The target is a putative transcriptional regulator from Methanoregula, possibly a single domain of it: MREEEIFGRMLQEERKAKNISQEKLAKLAGLDRTFISLIENGKRSPTFSTILKICSSLDIAPSELFSIYEKKDPDYRIRKGGKQ

The starting binder is a nanobody, numbered sequentially along its chain: QVQLQESGGGLVQPGGSLRLSCAASGRISSILVMGWFRQAPGKGREFVASINFILDRTDYTDSVKGRFTISRDNAKNTMYLQMNNLKPEDTATYYCARVRGWSGIFEVEDAIHWGQGTQVTVSS

Modelled complex:
Amino acid sequence: MREEEIFGRMLQEERKAKNISQEKLAKLAGLDRTFISLIENGKRSPTFSTILKICSSLDIAPSELFSIYEKKDPDYRIRKGGKQ
Amino acid sequence: QVQLQESGGGLVQPGGSLRLSCAASGRISSILVMGWFRQAPGKGREFVASINFILDRTDYTDSVKGRFTISRDNAKNTMYLQMNNLKPEDTATYYCARVRGWSGIFEVEDAIHWGQGTQVTVSS
């Protein structure tokens, strides 16, 4: 799905910016590396629990992660106030 | 910023017990996982135990399983390490740390904030 592709790409960028491998992120989060790869490639939608584990492992607030997501999702119109 | 202060170290005979404390202050809302590490003279710092503050899940290095218990006070920002049946090889400086991650065994580079350390000496 489009949202999963955007989220996965964002996650990959944030992980790489912190110099954390997929294997290391998986270990820190208590997840499989294959699962991290599927999320990053847009092949899996993470649960809320999975998002919290990833945020703790990247040392990033969940609110900050979603702020980054909103900047990367051009079709997210609710926050833009496009109602006239 | 998180600030961590250990206490409770000392000299103890083999087979004895000590309880270490780690008090956290500052931006404590960012603390999800805490751990204990130790550094023996002339050696690198190594993981001892961790606790996830959401789940109260604990994890230990193999050499301390069954002898050490990590815990926390639910109402306070304090973590503990109960050390029983102490052995000479447990002699080290013990550090508490806030670590990135969710659960499991952690490495030194996973620590974001460190305490100053408390000395534990196990000697006849």

The site comprises the target's helical residues K24, K27, L28, A29, L52, K53, S56 and S57, with I20, G30 and D59 in loops. The nanobody meets it through CDR3. Binder G101 and W102 hydrogen-bond through their backbones to target S56 and L28, while R100, F106 and I112 add packing. Binder R98 forms a salt bridge with target D59, E107 with target K24 and K27, and D110 with target K24.

Every structure and binding effect here is computed, not measured. Each variant makes substitutions in the incumbent, the best binder so far, and is compared with it.

Problem. Choose a label for L32A in CDR1 with G101H in CDR3: beneficial, detrimental or neutral?

Solution. Strongly detrimental, by prediction. L32 only grazes target S56, whereas G101 hydrogen-bonds to both its backbone and its side chain. The variant has no reliable pose. Histidine may crowd that close approach, though the substitutions cannot be separated. The starting design stays.

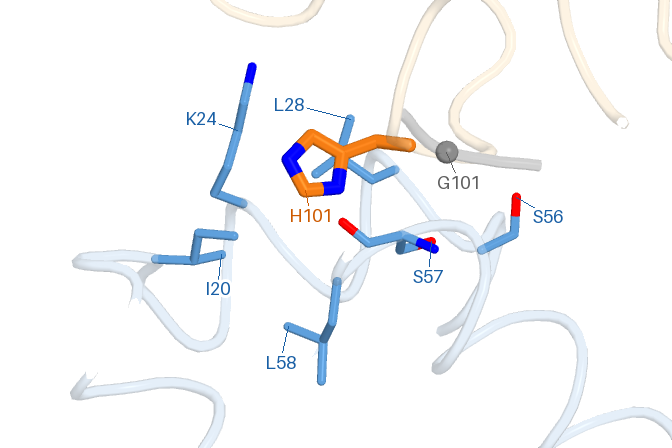
G101H laid onto the incumbent's pose near target L28, S56 and S57, with the old side chain gray, the new one orange and target residues blue. The close-ups each come from a single predicted structure, whose polar contacts are dashed; the text follows the consensus of the predictions, so the two can differ.

Problem. Up, down or flat: how does L55E in CDR2 with I112V in CDR3 affect binding?

Solution. Up, in the model. Position 55 has no steady target contact as either leucine or glutamate, and the shorter V112 only brushes target D59, where isoleucine packs. These contacts do not explain the gain. Both substitutions carry forward.

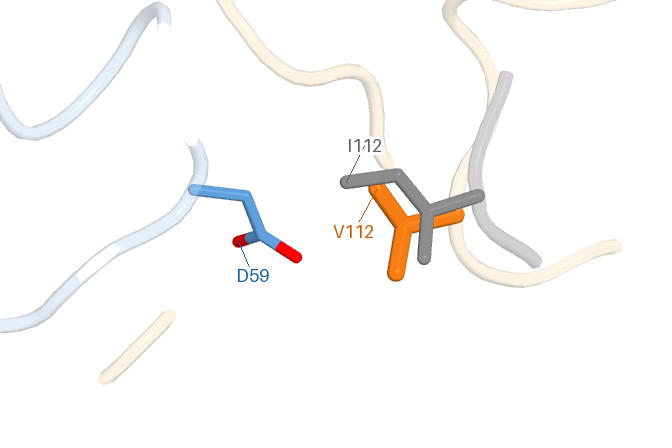
I112V beside target D59.

Problem. If we introduce L32S with I105P in CDR3, should we expect improvement?

Solution. Yes, improvement is expected. Position 32 still grazes target S56, and 105 still grazes target K27, but binder S103 gains a backbone hydrogen bond with target L28. Proline restricts the backbone and may settle the loop, although serine could also contribute. This variant becomes the incumbent.

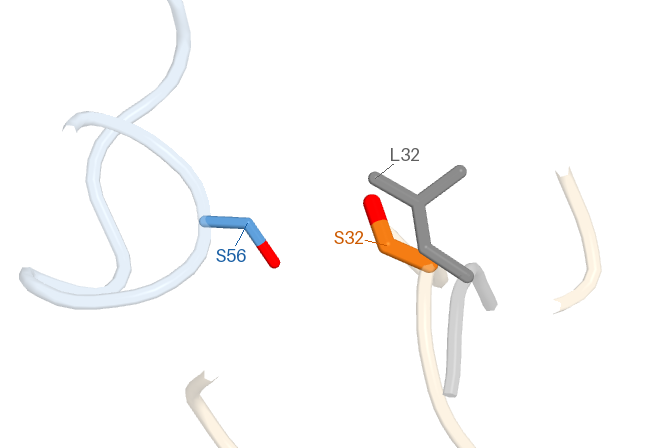
L32S beside target S56.

Problem. Does the CDR3 variant S103V hold the target more tightly?

Solution. The prediction says yes. Valine keeps the backbone bond with target L28 and adds packing on target G30. Glycine leaves its backbone exposed, which plausibly gives a compact nonpolar group somewhere to rest. V103 joins the incumbent.

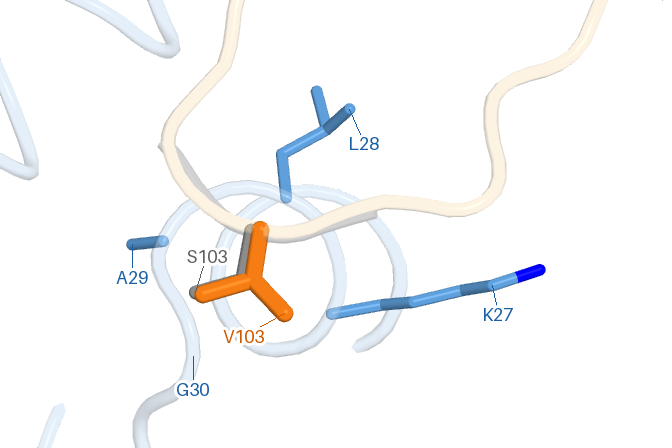
S103V among target K27, L28, A29 and G30.

Problem. Is R100Q with D110N, both in CDR3, beneficial, detrimental or neutral?

Solution. The model finds it very detrimental. R100 packs on target L28 and S57; glutamine leaves L28, bonds to the S57 backbone and packs along target S57 to D59. N110 loses the salt bridge to target K24 and most contact with L28, and binder E107 loses K24 too. The new hydrogen bond apparently cannot repay these losses, and the incumbent stands.

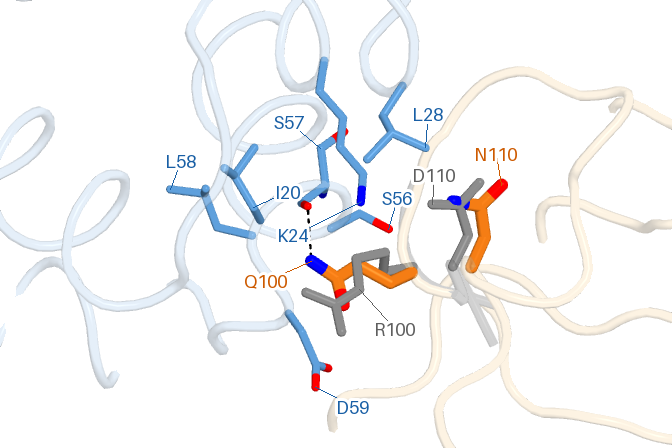
R100Q and D110N with target K24, L28, S57 and D59.

Problem. Does F106N with E109I, both in CDR3, send binding up, down or nowhere?

Solution. Far down, as computed. F106 packs on target L28, while E109 hardly reaches target K24. No dependable pose emerges. Replacing an aromatic ring with a small polar amide beside a leucine is the likelier cause, but that is an inference. Neither substitution is kept.

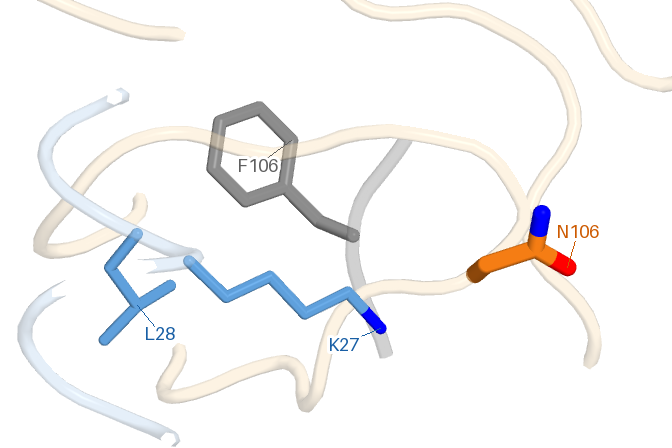
F106N laid onto the incumbent's pose beside target K27 and L28.

Problem. Should we expect S32I with G101A to improve the binder?

Solution. No, expect a steep decline. I32 now packs on target S56, and A101 keeps glycine's hydrogen bonds while touching target L28. Yet binder R100 loses its packing on target L28 and S57, and F106 loses L28. Even a methyl group at 101 may displace its neighbors, though I32 could share responsibility. The incumbent remains.

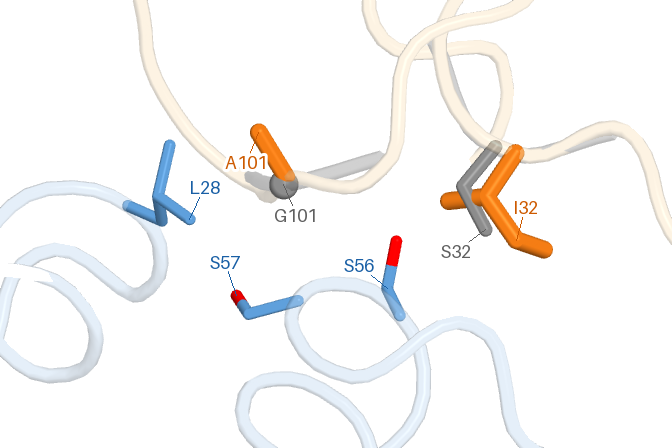
G101A and S32I near target L28, S56 and S57.

Problem. Does I28T, in the binder's CDR1, tighten its grip?

Solution. Seemingly not; the predicted grip stays similar. Neither isoleucine nor threonine makes steady contact with the target, so the added polarity probably has little to act on. The incumbent keeps I28.

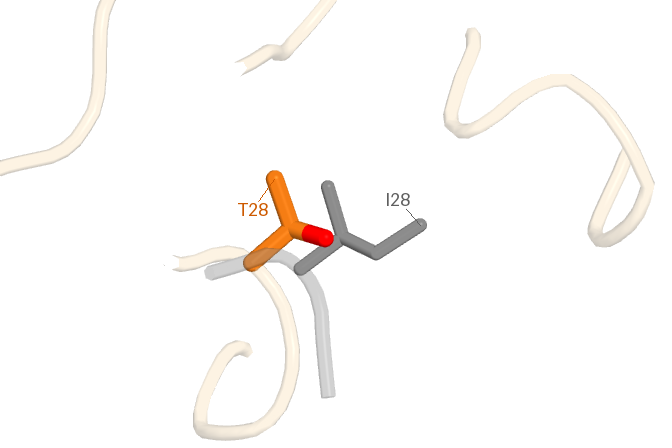
I28T, with no target residue close enough to draw.

Problem. Which label fits the CDR3 pair W102E and E107Q: beneficial, detrimental or neutral?

Solution. Detrimental, by a wide computed margin. E102 retains tryptophan's backbone bond to target L28 and its packing on target A29, K53 and S56, even adding a hydrogen bond to S56. But uncharged Q107 loses the salt bridges to both target K24 and K27, and binder D110 slips off L28. Lost charge pairing and lost aromatic surface may both matter. We keep the incumbent.

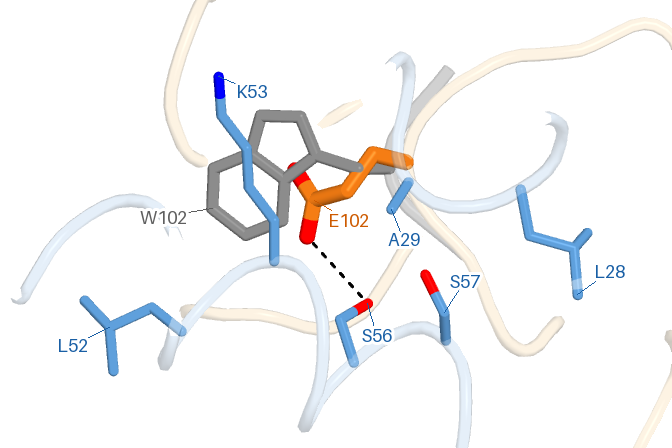
W102E among target L28, A29, K53 and S56.

Problem. Up, down or flat: what does W102Y do to binding?

Solution. Down, the model says. Tyrosine preserves the backbone bond to target L28 and the packing on target A29 and K53, but no longer packs on target S56. Tryptophan's broad double ring probably covers this patch more fully, and it stays.

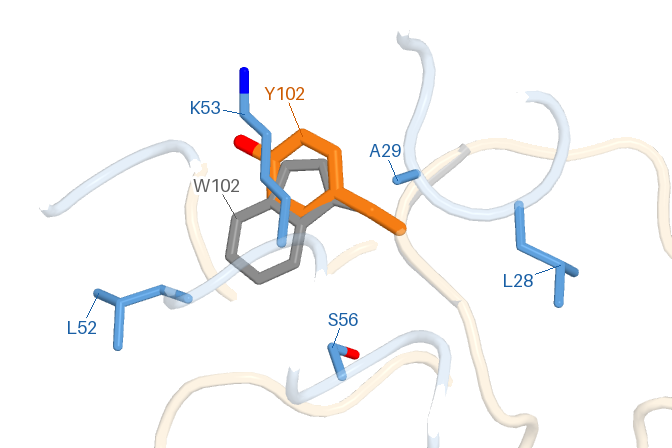
W102Y beside target A29, K53 and S56.

Problem. If we introduce W102Q with V103Q, should the binder improve?

Solution. No, a large decline is predicted. Both glutamines keep their predecessors' contacts, Q102 adds a hydrogen bond to target S56, and the backbone of binder P105 bonds to target K27. However, binder E107 loses its salt bridge to K27, and D110 its packing on target L28. Flexible polar side chains may touch the same residues without burying comparable nonpolar surface. The incumbent holds.

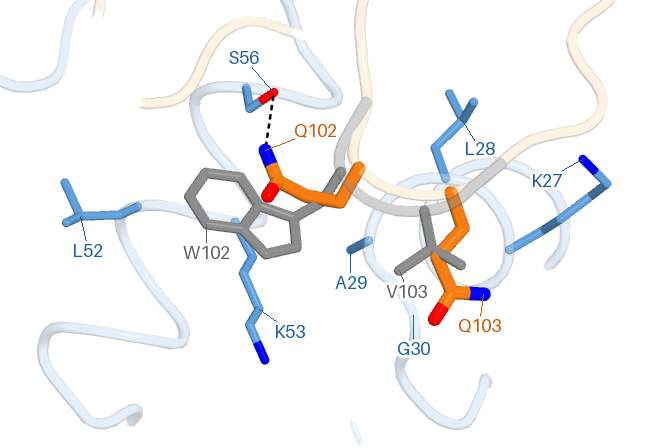
W102Q and V103Q near target L28, G30, K53 and S56.

Problem. Does the CDR3 variant R98W with V103T hold on more tightly?

Solution. Seemingly not; its modelled grip loosens greatly. Tryptophan cannot replace the salt bridge from R98 to target D59 and finds no steady contact. Threonine, though shaped like valine, keeps only the backbone bond to target L28 and loses the packing on target G30. Either loss could count, and both substitutions are dropped.

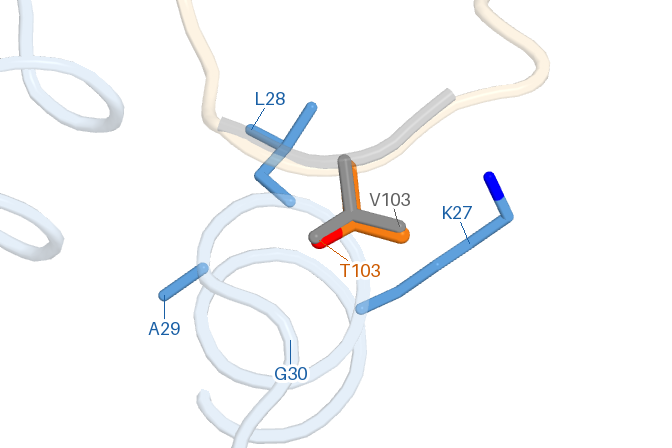
V103T beside target L28 and G30.

Problem. Would you call R98S with R100Q beneficial, detrimental or neutral?

Solution. Severely detrimental, according to the prediction. The substitutions remove the arginine that pairs with target D59 and the one lying across target L28 and S57. The model cannot place the variant with confidence, perhaps because two positive charges disappear near an aspartate. The incumbent is unchanged.

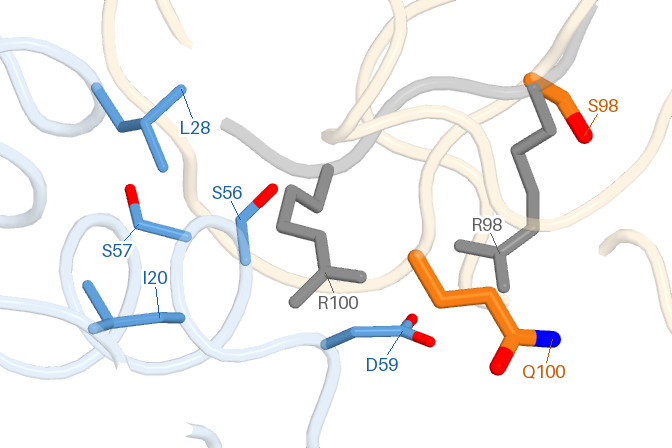
R100Q and R98S laid onto the incumbent's pose near target L28, S57 and D59.

Problem. With R100Y alone, is binding up, down or flat?

Solution. Sharply down, as modelled. Tyrosine still packs on target L28 and S57 and also reaches target D59. Elsewhere, the backbone of binder P105 bonds to target K27 while E107 loses its salt bridge there. Arginine's charge and flexible reach may suit this spot in a way that extra packing cannot replace. R100 stays.

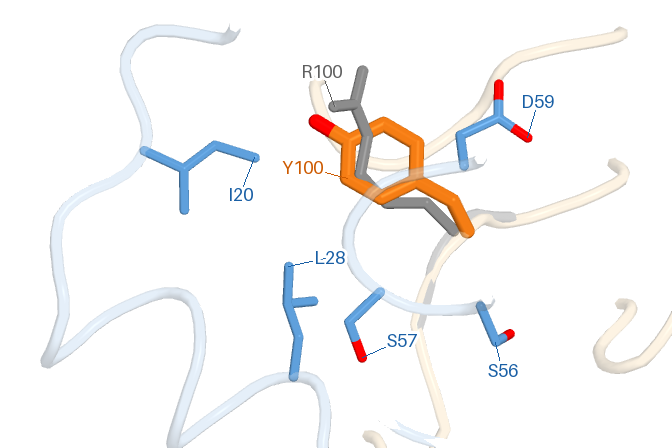
R100Y among target L28, S57 and D59.

Problem. Should we expect E109Q to improve the binder?

Solution. No, expect no meaningful change. E109 only skims target K24, and glutamine has no steady contact. This charge appears dispensable, which fits the suspicion that F106N is the costlier partner of E109I. The incumbent keeps E109.

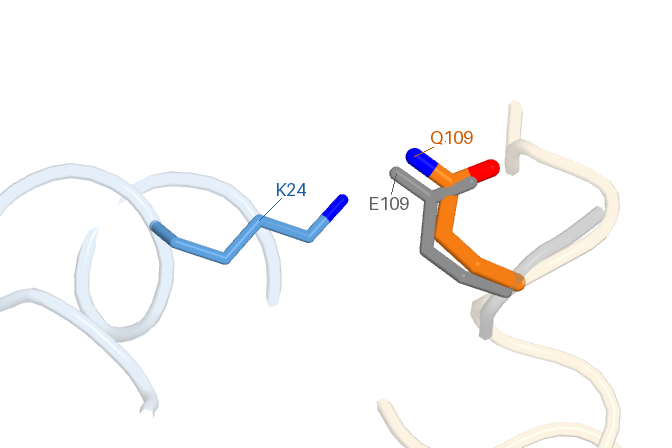
E109Q near target K24.

Problem. Does G101T with V103T grip the target more firmly?

Solution. Seemingly not; the predicted grip is far weaker. Threonine puts a branched side chain where glycine nestles against target S56, and a hydroxyl where valine rests on target G30. With no trustworthy pose, crowding at 101 is only a conjecture. The variant is set aside.

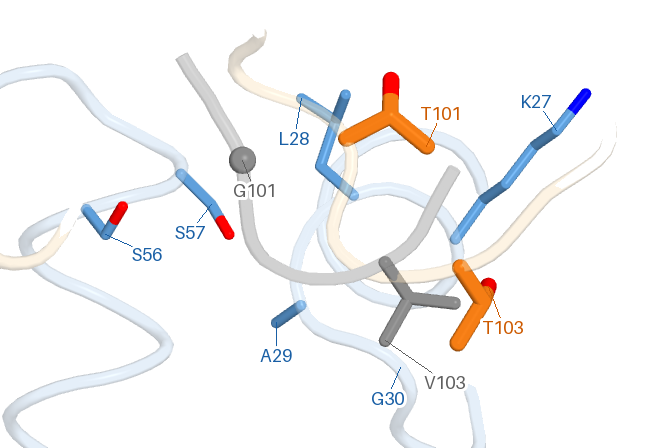
G101T and V103T near target L28, G30 and S56.

Problem. Choose a label for G101S with E107V: beneficial, detrimental or neutral?

Solution. Highly detrimental, in the calculation. Serine adds bulk at the backbone contact with target S56, and valine removes the charge that pairs with target K24 and K27. No pose is convincing, so we cannot apportion the damage. The incumbent stands.

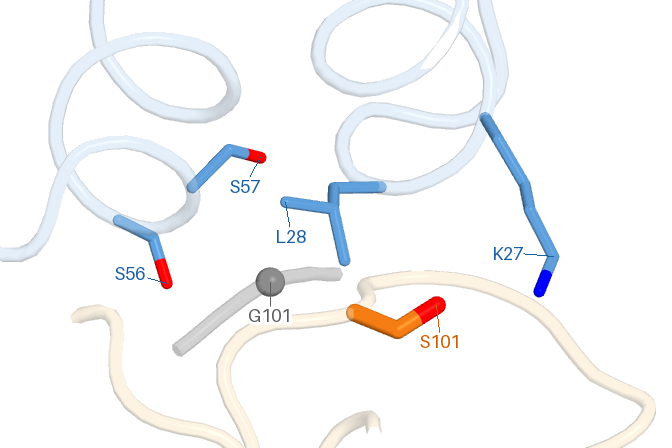
G101S near target L28, S56 and S57.

Problem. Up, down or flat: how does R100Y with V103L affect binding?

Solution. Down by a large predicted margin. The arginine on target L28 and S57 becomes aromatic, the side chain on target G30 grows longer, and the pose becomes uncertain. R100Y is already costly alone, so we learn little about leucine at 103. Neither carries forward.

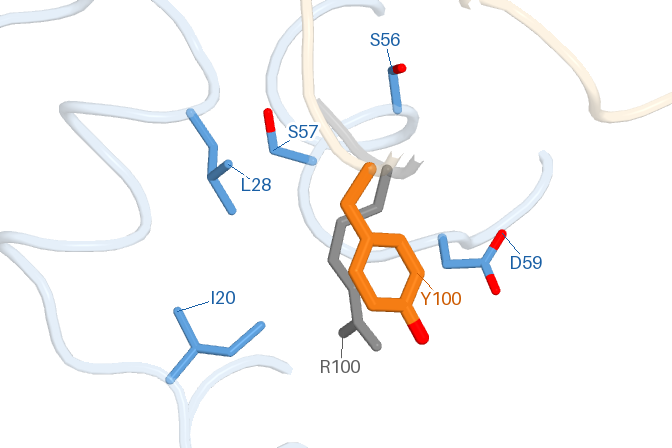
R100Y near target L28, S57 and D59.

Problem. If we introduce G101N with W102L, should we expect a better binder?

Solution. No, expect a major decline. These adjacent positions supply backbone bonds to target S56 and L28, and the variant has no reliable pose. Asparagine may crowd the first, while leucine offers less surface than tryptophan to target A29, K53 and S56. The incumbent remains.

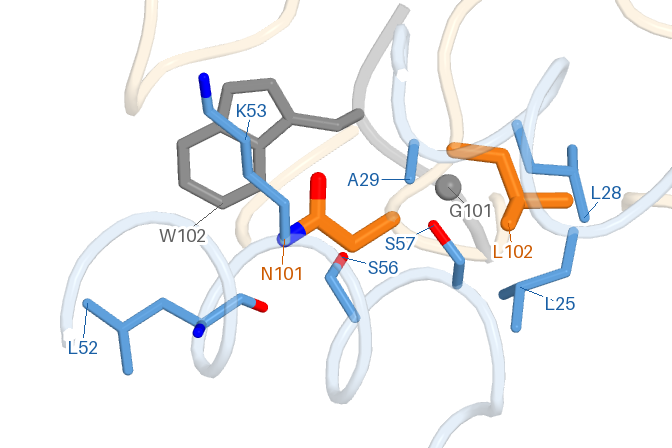
W102L and G101N laid onto the incumbent's pose near target L28, A29, K53 and S56.

The best design carries L32S, L55E, S103V, I105P and I112V. It is predicted to bind far better than the start, with a confidently modelled interface: QVQLQESGGGLVQPGGSLRLSCAASGRISSISVMGWFRQAPGKGREFVASINFIEDRTDYTDSVKGRFTISRDNAKNTMYLQMNNLKPEDTATYYCARVRGWVGPFEVEDAVHWGQGTQVTVSS

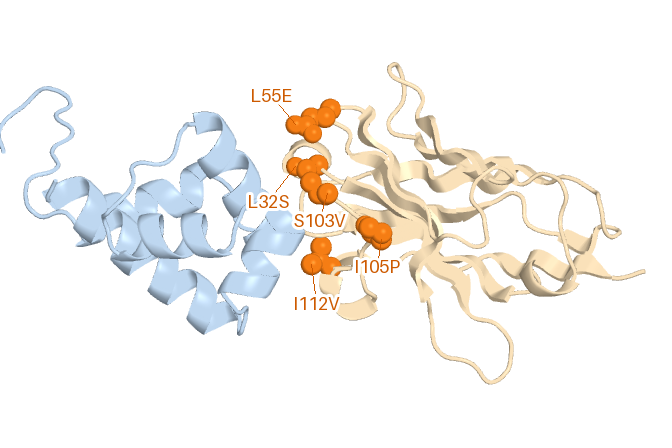
The whole final complex, with the target pale blue, the binder pale orange and the side chains that differ from the start as orange spheres.

What does this target want? The predictions favor a CDR3 whose backbone bonds to target S56 through position 101 and to target L28 through 102 and 103. They favor glycine at 101, broad tryptophan at 102 over target A29, K53 and S56, and compact, nonpolar valine at 103 on target G30. Binder R100 and F106 cover target L28, and V112 packs on target D59 in the final model. Complementary charges flank this core: binder R98 faces target D59, E107 faces target K24 and K27, and D110 faces K24.

The predictions argue against adding a side chain at 101, shrinking the aromatic residues, replacing R100 or neutralizing the salt bridges. Only the preferences at 100, 102 and 103 rest on single substitutions; the others come from pairs and are less certain. Binder positions 28 and 109 tolerate the single changes tried. Above all, the models give little reason to accept a new contact that comes at the expense of the existing packing and charge pairs.